# Designing a minibinder for the exodeoxyribonuclease VII small subunit

The target is the exodeoxyribonuclease VII small subunit from Sulfurimonas.

Target sequence: MAKEKEGFTEETIDFESKLQNAKKILDTLMNPEITLSDSVKAYEQGMKELTQAQKILEEAEIKITQIKGE

Starting minibinder: SAERGRDELLALRYIIALLLMARNKRLSLEERRRRVRPDLEKAILYALLAGSEELLESAKRVVREDYNFSDEEIEEAVAIARRRRAEAAQ

Modelled complex:
């Protein structure tokens, strides 16, 4: 299915969504009753969210560099 | 700003790393406290650079509750991070 138009506004919302997901995972990890196994699972998911957010920033930096290069 | 987003991302990475180490019961509390000092300082630094009081308080709460840091130890780490923030701003 074709999706909505791509744009910088959508990338900013996507980045903020990834950050919010990581913050929710942080709250889960702060639960003192969490087991080690659940902690590792939550850590892995949190790192995935942050890695995806990092990619959004890196792609935005590349686009800004290309615009300035003109 | 992309710089602010990067600082927030880094703060989150270090805070999450603090939480994972806190759960590593194979290490003594003393060993865990010693190992996380540099990561705590970075979590605070990037929270300050991002201007995020939420992340700053999260880092403090983690080490207070899961590592038994005293208020004095936390303020010491904050002071170190503030000096590094000042150096980064030139």

All structures here are computer models, and every binding outcome is predicted from them rather than measured.

## Design 1

The starting design, our initial running best, has no reliable bound pose from which to read contacts. What do Leu19→Asp in the binder's first helix and Glu54→Lys in its third do together?

Prediction: The pair is predicted to weaken binding, and the pose remains uncertain. No contacts are available to explain why, and both edits are dropped.

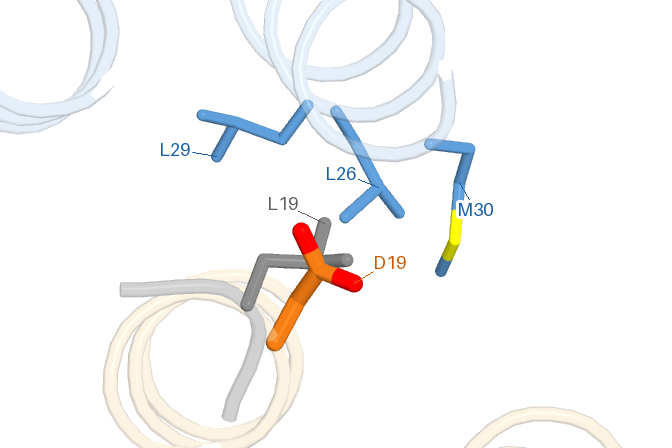
Binder edit Leu19→Asp near target Leu26, Leu29 and Met30, with the old side chain gray, the new one orange and target residues blue. The close-ups each come from a single predicted structure, whose polar contacts are dashed; the description keeps to bonds found in a majority of the models.

## Design 2

Binder Ile16, in the first helix, and Arg61, in the third, likewise have no trustworthy contacts. What follows from Ile16→Leu with Arg61→Ile?

Prediction: This design is predicted to bind far more tightly and becomes the running best. A clear pose emerges, with Leu16 against target Leu26, Tyr43 and Gly46, and Ile61 against target Met30. Leucine's shape may fit better, and replacing a charge with a hydrocarbon may suit the methionine, but their contributions cannot be separated.

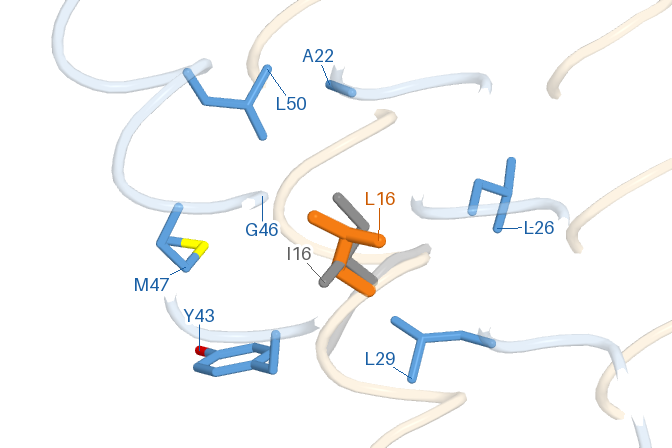
Binder edit Ile16→Leu with target Leu26, Tyr43, Gly46 and their neighbors.

## Design 3

Binder Gly5, early in the first helix, only grazes target Phe15 and Leu57. How does Gly5→Phe fare?

Prediction: Predicted binding is essentially unchanged, so glycine stays. The ring rests on both target residues, while binder Leu9 gains contact with target Phe15 and loses target Leu50. That rearrangement may offset the added packing.

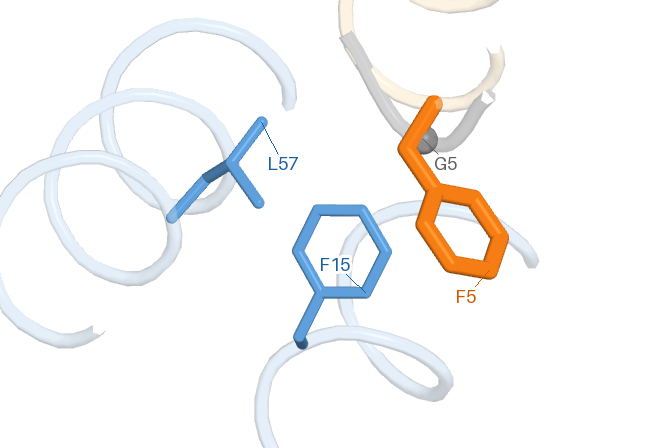
Binder edit Gly5→Phe beside target Phe15 and Leu57.

## Design 4

Along the same helix, binder Leu12 lies against target Lys23 and Leu50, and binder Leu19 against target Leu26, Leu29 and Met30. What is the effect of Leu12→Trp with Leu19→Phe?

Prediction: The edits are predicted to destabilize the complex greatly, and both leucines stay. No dependable pose remains. Aromatic rings may be too bulky here, though either edit could be responsible.

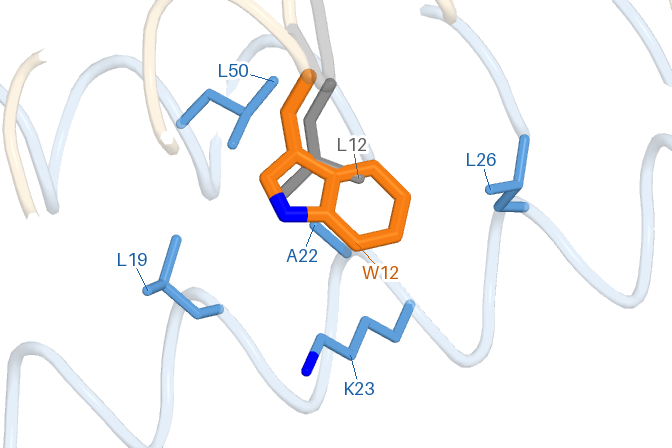
Binder edit Leu12→Trp with target Leu19, Ala22, Lys23, Leu26 and Leu50.

## Design 5

Binder Arg6 forms a salt bridge with target Glu61. What happens when Arg6→Glu reverses its charge?

Prediction: The variant is predicted to bind more weakly and is set aside. Its pose is uncertain, but an attraction to the target's glutamate has probably become a repulsion.

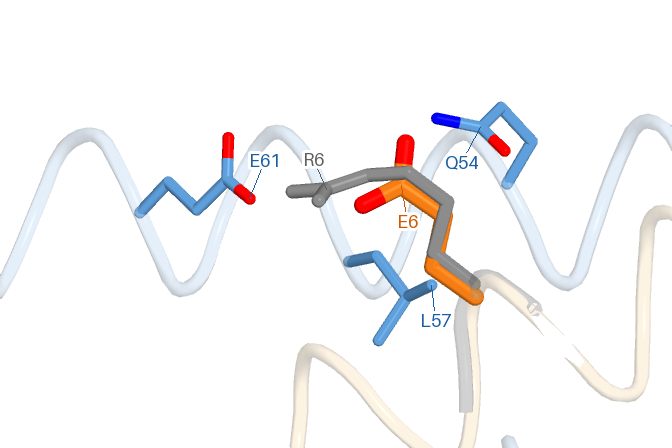
Binder edit Arg6→Glu near target Gln54, Leu57 and Glu61.

## Design 6

Binder Leu16 nestles against target Leu26, Tyr43 and Gly46. How does the complex respond to Leu16→Val?

Prediction: Binding is predicted to weaken sharply, so leucine is retained. The model no longer places the binder reliably. Valine is shorter and branches next to the backbone, so it probably cannot reach into the space that the target's glycine leaves open.

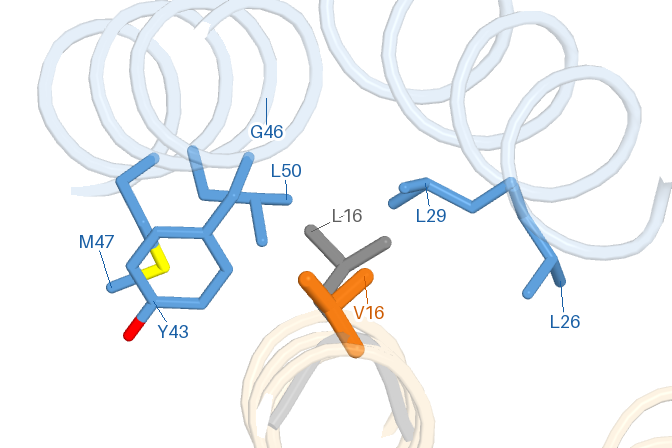
Binder edit Leu16→Val, laid onto the earlier design's pose, with target Leu26, Tyr43, Gly46 and their neighbors.

## Design 7

Binder Leu9 touches target Leu50, Ala53 and Gln54, and binder Leu12 sits a helical turn away on target Lys23 and Leu50. What do Leu9→Phe and Leu12→Thr do?

Prediction: Together they are predicted to destabilize the complex severely, and neither is kept. The pose becomes unreliable. Phenylalanine may crowd its site, or the small, polar threonine may cover target Leu50 poorly.

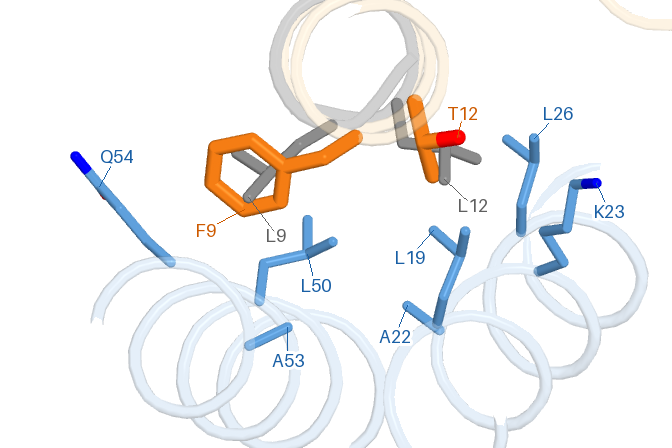
Binder edits Leu9→Phe and Leu12→Thr with target Lys23, Leu50, Ala53, Gln54 and their neighbors.

## Design 8

Farther along the first helix, binder Leu20 meets target Ser39, Val40 and Tyr43. Does Leu20→Ile, a change of shape alone, matter?

Prediction: The edit is predicted to strengthen binding and gives a new running best. Ile20 packs against target Val40 and Tyr43. Hydrogen bonds also appear from binder Arg13 to target Gln54 and from binder Arg23 to target Ser39, suggesting that the helix settles more favorably.

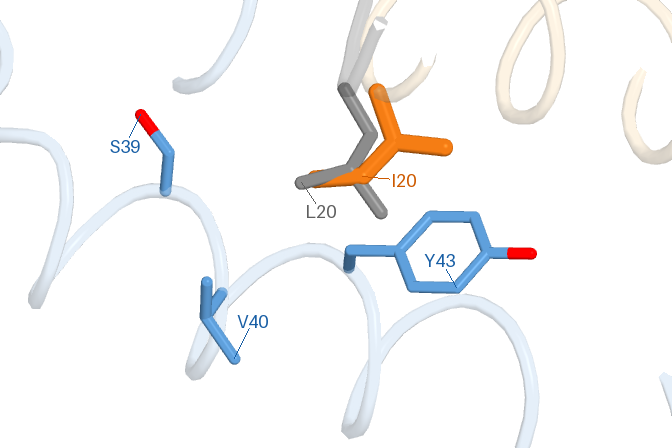
Binder edit Leu20→Ile beside target Ser39, Val40 and Tyr43.

## Design 9

In the running best, binder Leu9 rests on target Ala53 and Gln54. What comes of Leu9→Val?

Prediction: This design is predicted to bind more tightly and takes over as the running best. Val9 contacts target Phe15 and Leu50, and binder Arg13 gains a hydrogen bond to target Thr51. The compact side chain seems to find more hydrophobic partners, and it may leave the arginine more room.

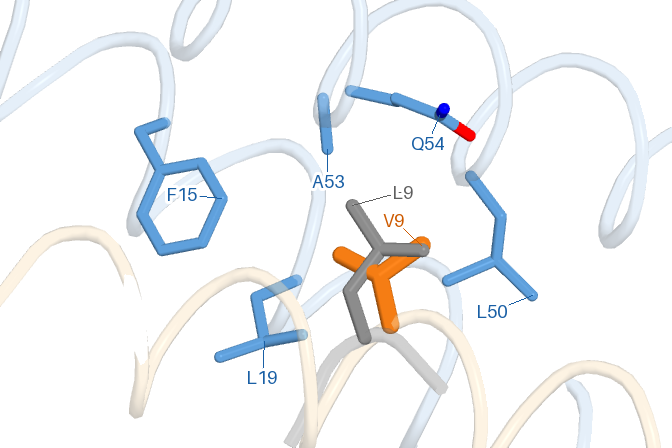
Binder edit Leu9→Val with target Phe15, Leu19, Leu50, Ala53 and Gln54.

## Design 10

Binder Gly5 brushes target Phe15 and Leu57, while binder Glu8 leans on target Leu19 and forms a salt bridge with target Lys23. How do Gly5→Leu and Glu8→Ala fare together?

Prediction: Much weaker binding is predicted, with no reliable pose, and both edits are discarded. Since position 5 tolerated phenylalanine earlier, losing the glutamate's packing and charge is the likelier cause, although that edit is not tested alone.

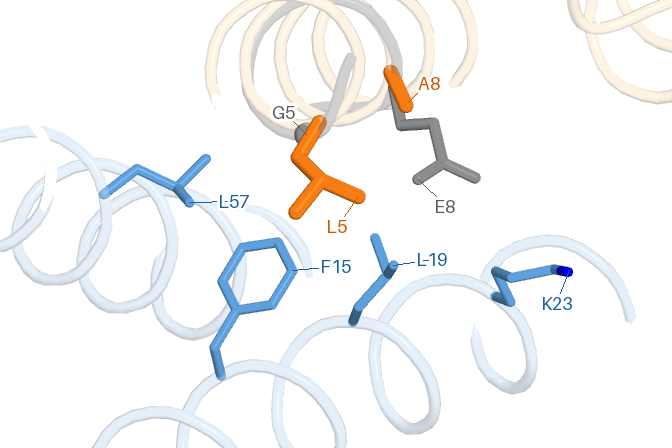
Binder edits Gly5→Leu and Glu8→Ala with target Phe15, Leu19, Lys23 and Leu57.

## Design 11

Binder Leu16 now touches target Met47 as well as Leu26, Tyr43 and Gly46. What does Leu16→Ala do?

Prediction: The complex is predicted to be strongly destabilized, so leucine stays. The pose is no longer dependable. Alanine favors helices, but its methyl group probably leaves this hydrophobic pocket largely empty.

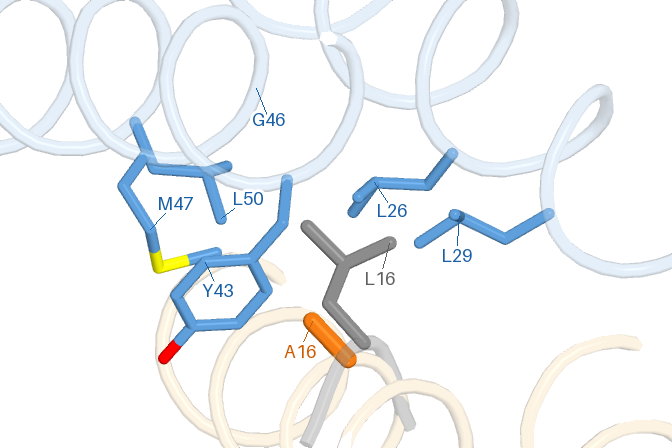
Binder edit Leu16→Ala with target Leu26, Tyr43, Gly46, Met47 and their neighbors.

## Design 12

Binder Arg13 stretches across target Met47 and Leu50 and donates a hydrogen bond to target Thr51. What is the result of Arg13→Val?

Prediction: The variant is predicted to bind far more weakly, lacks a clear pose and is dropped. Arginine offers a long, greasy stem and a polar tip, and valine probably replaces neither the reach nor the hydrogen bonding.

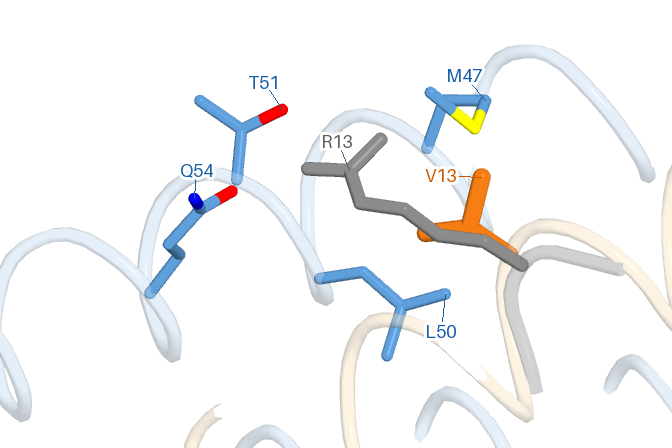
Binder edit Arg13→Val near target Met47, Leu50, Thr51 and Gln54.

## Design 13

Consider again binder Leu16, among target Leu26, Tyr43, Gly46 and Met47. How does Leu16→Trp affect binding?

Prediction: Tryptophan is predicted to weaken binding greatly and is not adopted. No convincing pose survives. Its double ring probably overfills the pocket, which appears to need a close match in size.

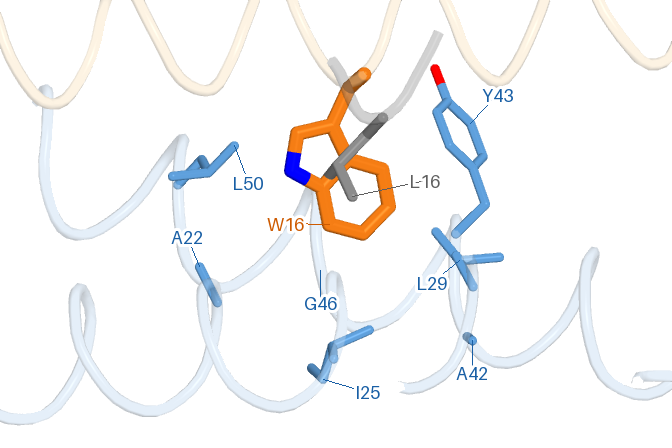
Binder edit Leu16→Trp with target Ala22, Ile25, Leu29, Tyr43, Gly46 and their neighbors.

## Design 14

Binder Arg23, late in the first helix, hydrogen bonds to the backbone of target Leu29. What follows from Arg23→His?

Prediction: The edit is predicted to destabilize the complex substantially, so the running best stands. His23 touches target Ser39, but the backbone hydrogen bond is gone. Histidine is probably too short and rigid to reach the carbonyl oxygen, and it is usually uncharged.

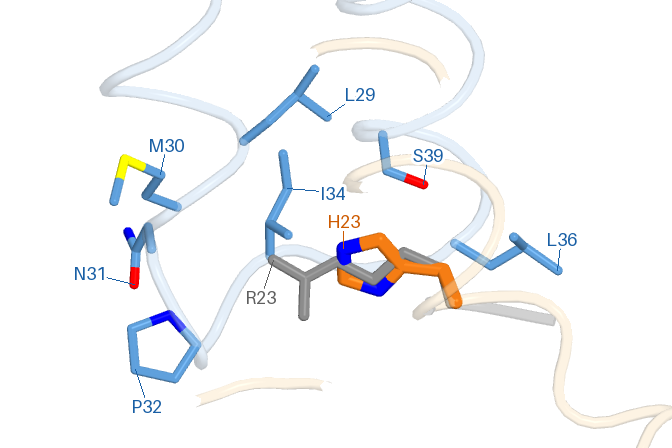
Binder edit Arg23→His with target Leu29, Ser39 and the residues around the intervening loop.

## Design 15

Asparagine is roughly leucine's size, but polar. What does Leu16→Asn do where the binder meets target Leu26, Tyr43, Gly46 and Met47?

Prediction: This design is predicted to bind much more weakly, and leucine remains. Asn16 keeps contact only with target Tyr43. Burying an amide among nonpolar groups is likely costly, so the pocket seems to select for chemistry as well as size.

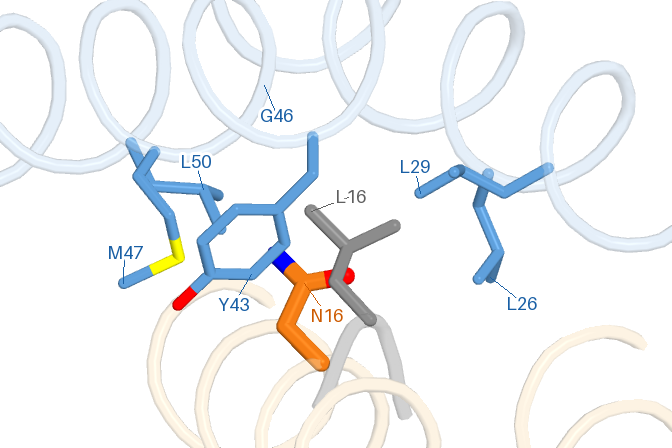
Binder edit Leu16→Asn with target Leu26, Tyr43, Gly46, Met47 and their neighbors.

## Design 16

Binder Ala2 makes only glancing contact with target Leu57, and binder Arg23 hydrogen bonds to the backbone of target Leu29. What do Ala2→Ile and Arg23→Lys do together?

Prediction: They are predicted to stabilize the complex, and both are carried forward. Ile2 packs against target Ala60 and Glu61. Binder Lys23 preserves the backbone hydrogen bond and touches target Ser39, while binder Glu8 loses its salt bridge to target Lys23. Added packing and a long, flexible donor may outweigh that loss, but neither edit can be credited alone.

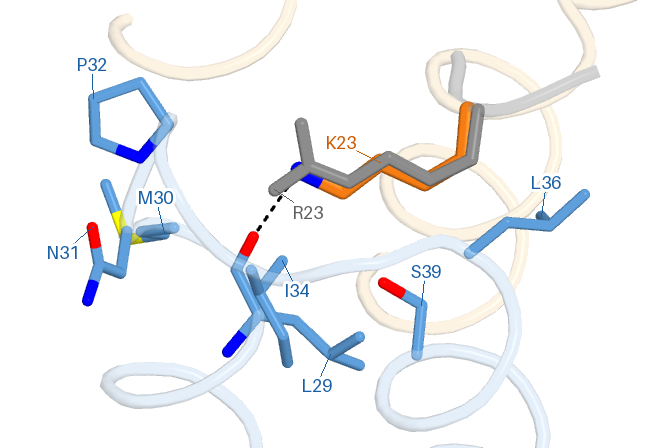
Binder edit Arg23→Lys with target Leu29, Ser39 and the residues around the intervening loop.

## What the target wants

Design 16 is the best overall and is predicted to bind far more tightly than the start. It carries Ala2→Ile, Leu9→Val, Ile16→Leu, Leu20→Ile, Arg23→Lys and Arg61→Ile.

Final sequence: SIERGRDEVLALRYILALLIMAKNKRLSLEERRRRVRPDLEKAILYALLAGSEELLESAKIVVREDYNFSDEEIEEAVAIARRRRAEAAQ

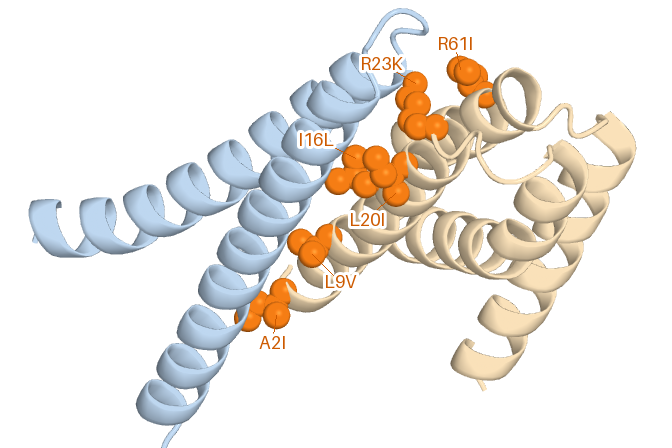
The final complex, with the target pale blue, the binder pale orange and side chains that differ from the start as orange spheres.

The predictions favor a binder whose first helix lays medium-sized aliphatic side chains along the target's helices. At its center is Leu16, against target Leu26, Tyr43, Gly46 and Met47. Binder Leu12, Ile15 and Leu19 extend this surface, and the branched Val9 and Ile20 suit their sites better than leucine. Binder Ile2 reaches target Ala60 and Glu61, while Ile61 and Val62 in the third helix cover target Met30.

Around this core, the models favor long, charged side chains: binder Arg6 opposite target Glu61, Arg13 bonding to target Thr51 and Gln54, and lysine or arginine at position 23 reaching the backbone of target Leu29. Binder Glu8 rests on target Leu19, and binder Glu54 pairs with target Lys23, though neither is tested alone.

The predictions argue against smaller, bulkier or polar replacements for binder Leu16, a negative charge at position 6, and short side chains at 13 or 23. Aromatic rings at 9, 12 and 19 also look unfavorable, but that evidence comes only from paired edits.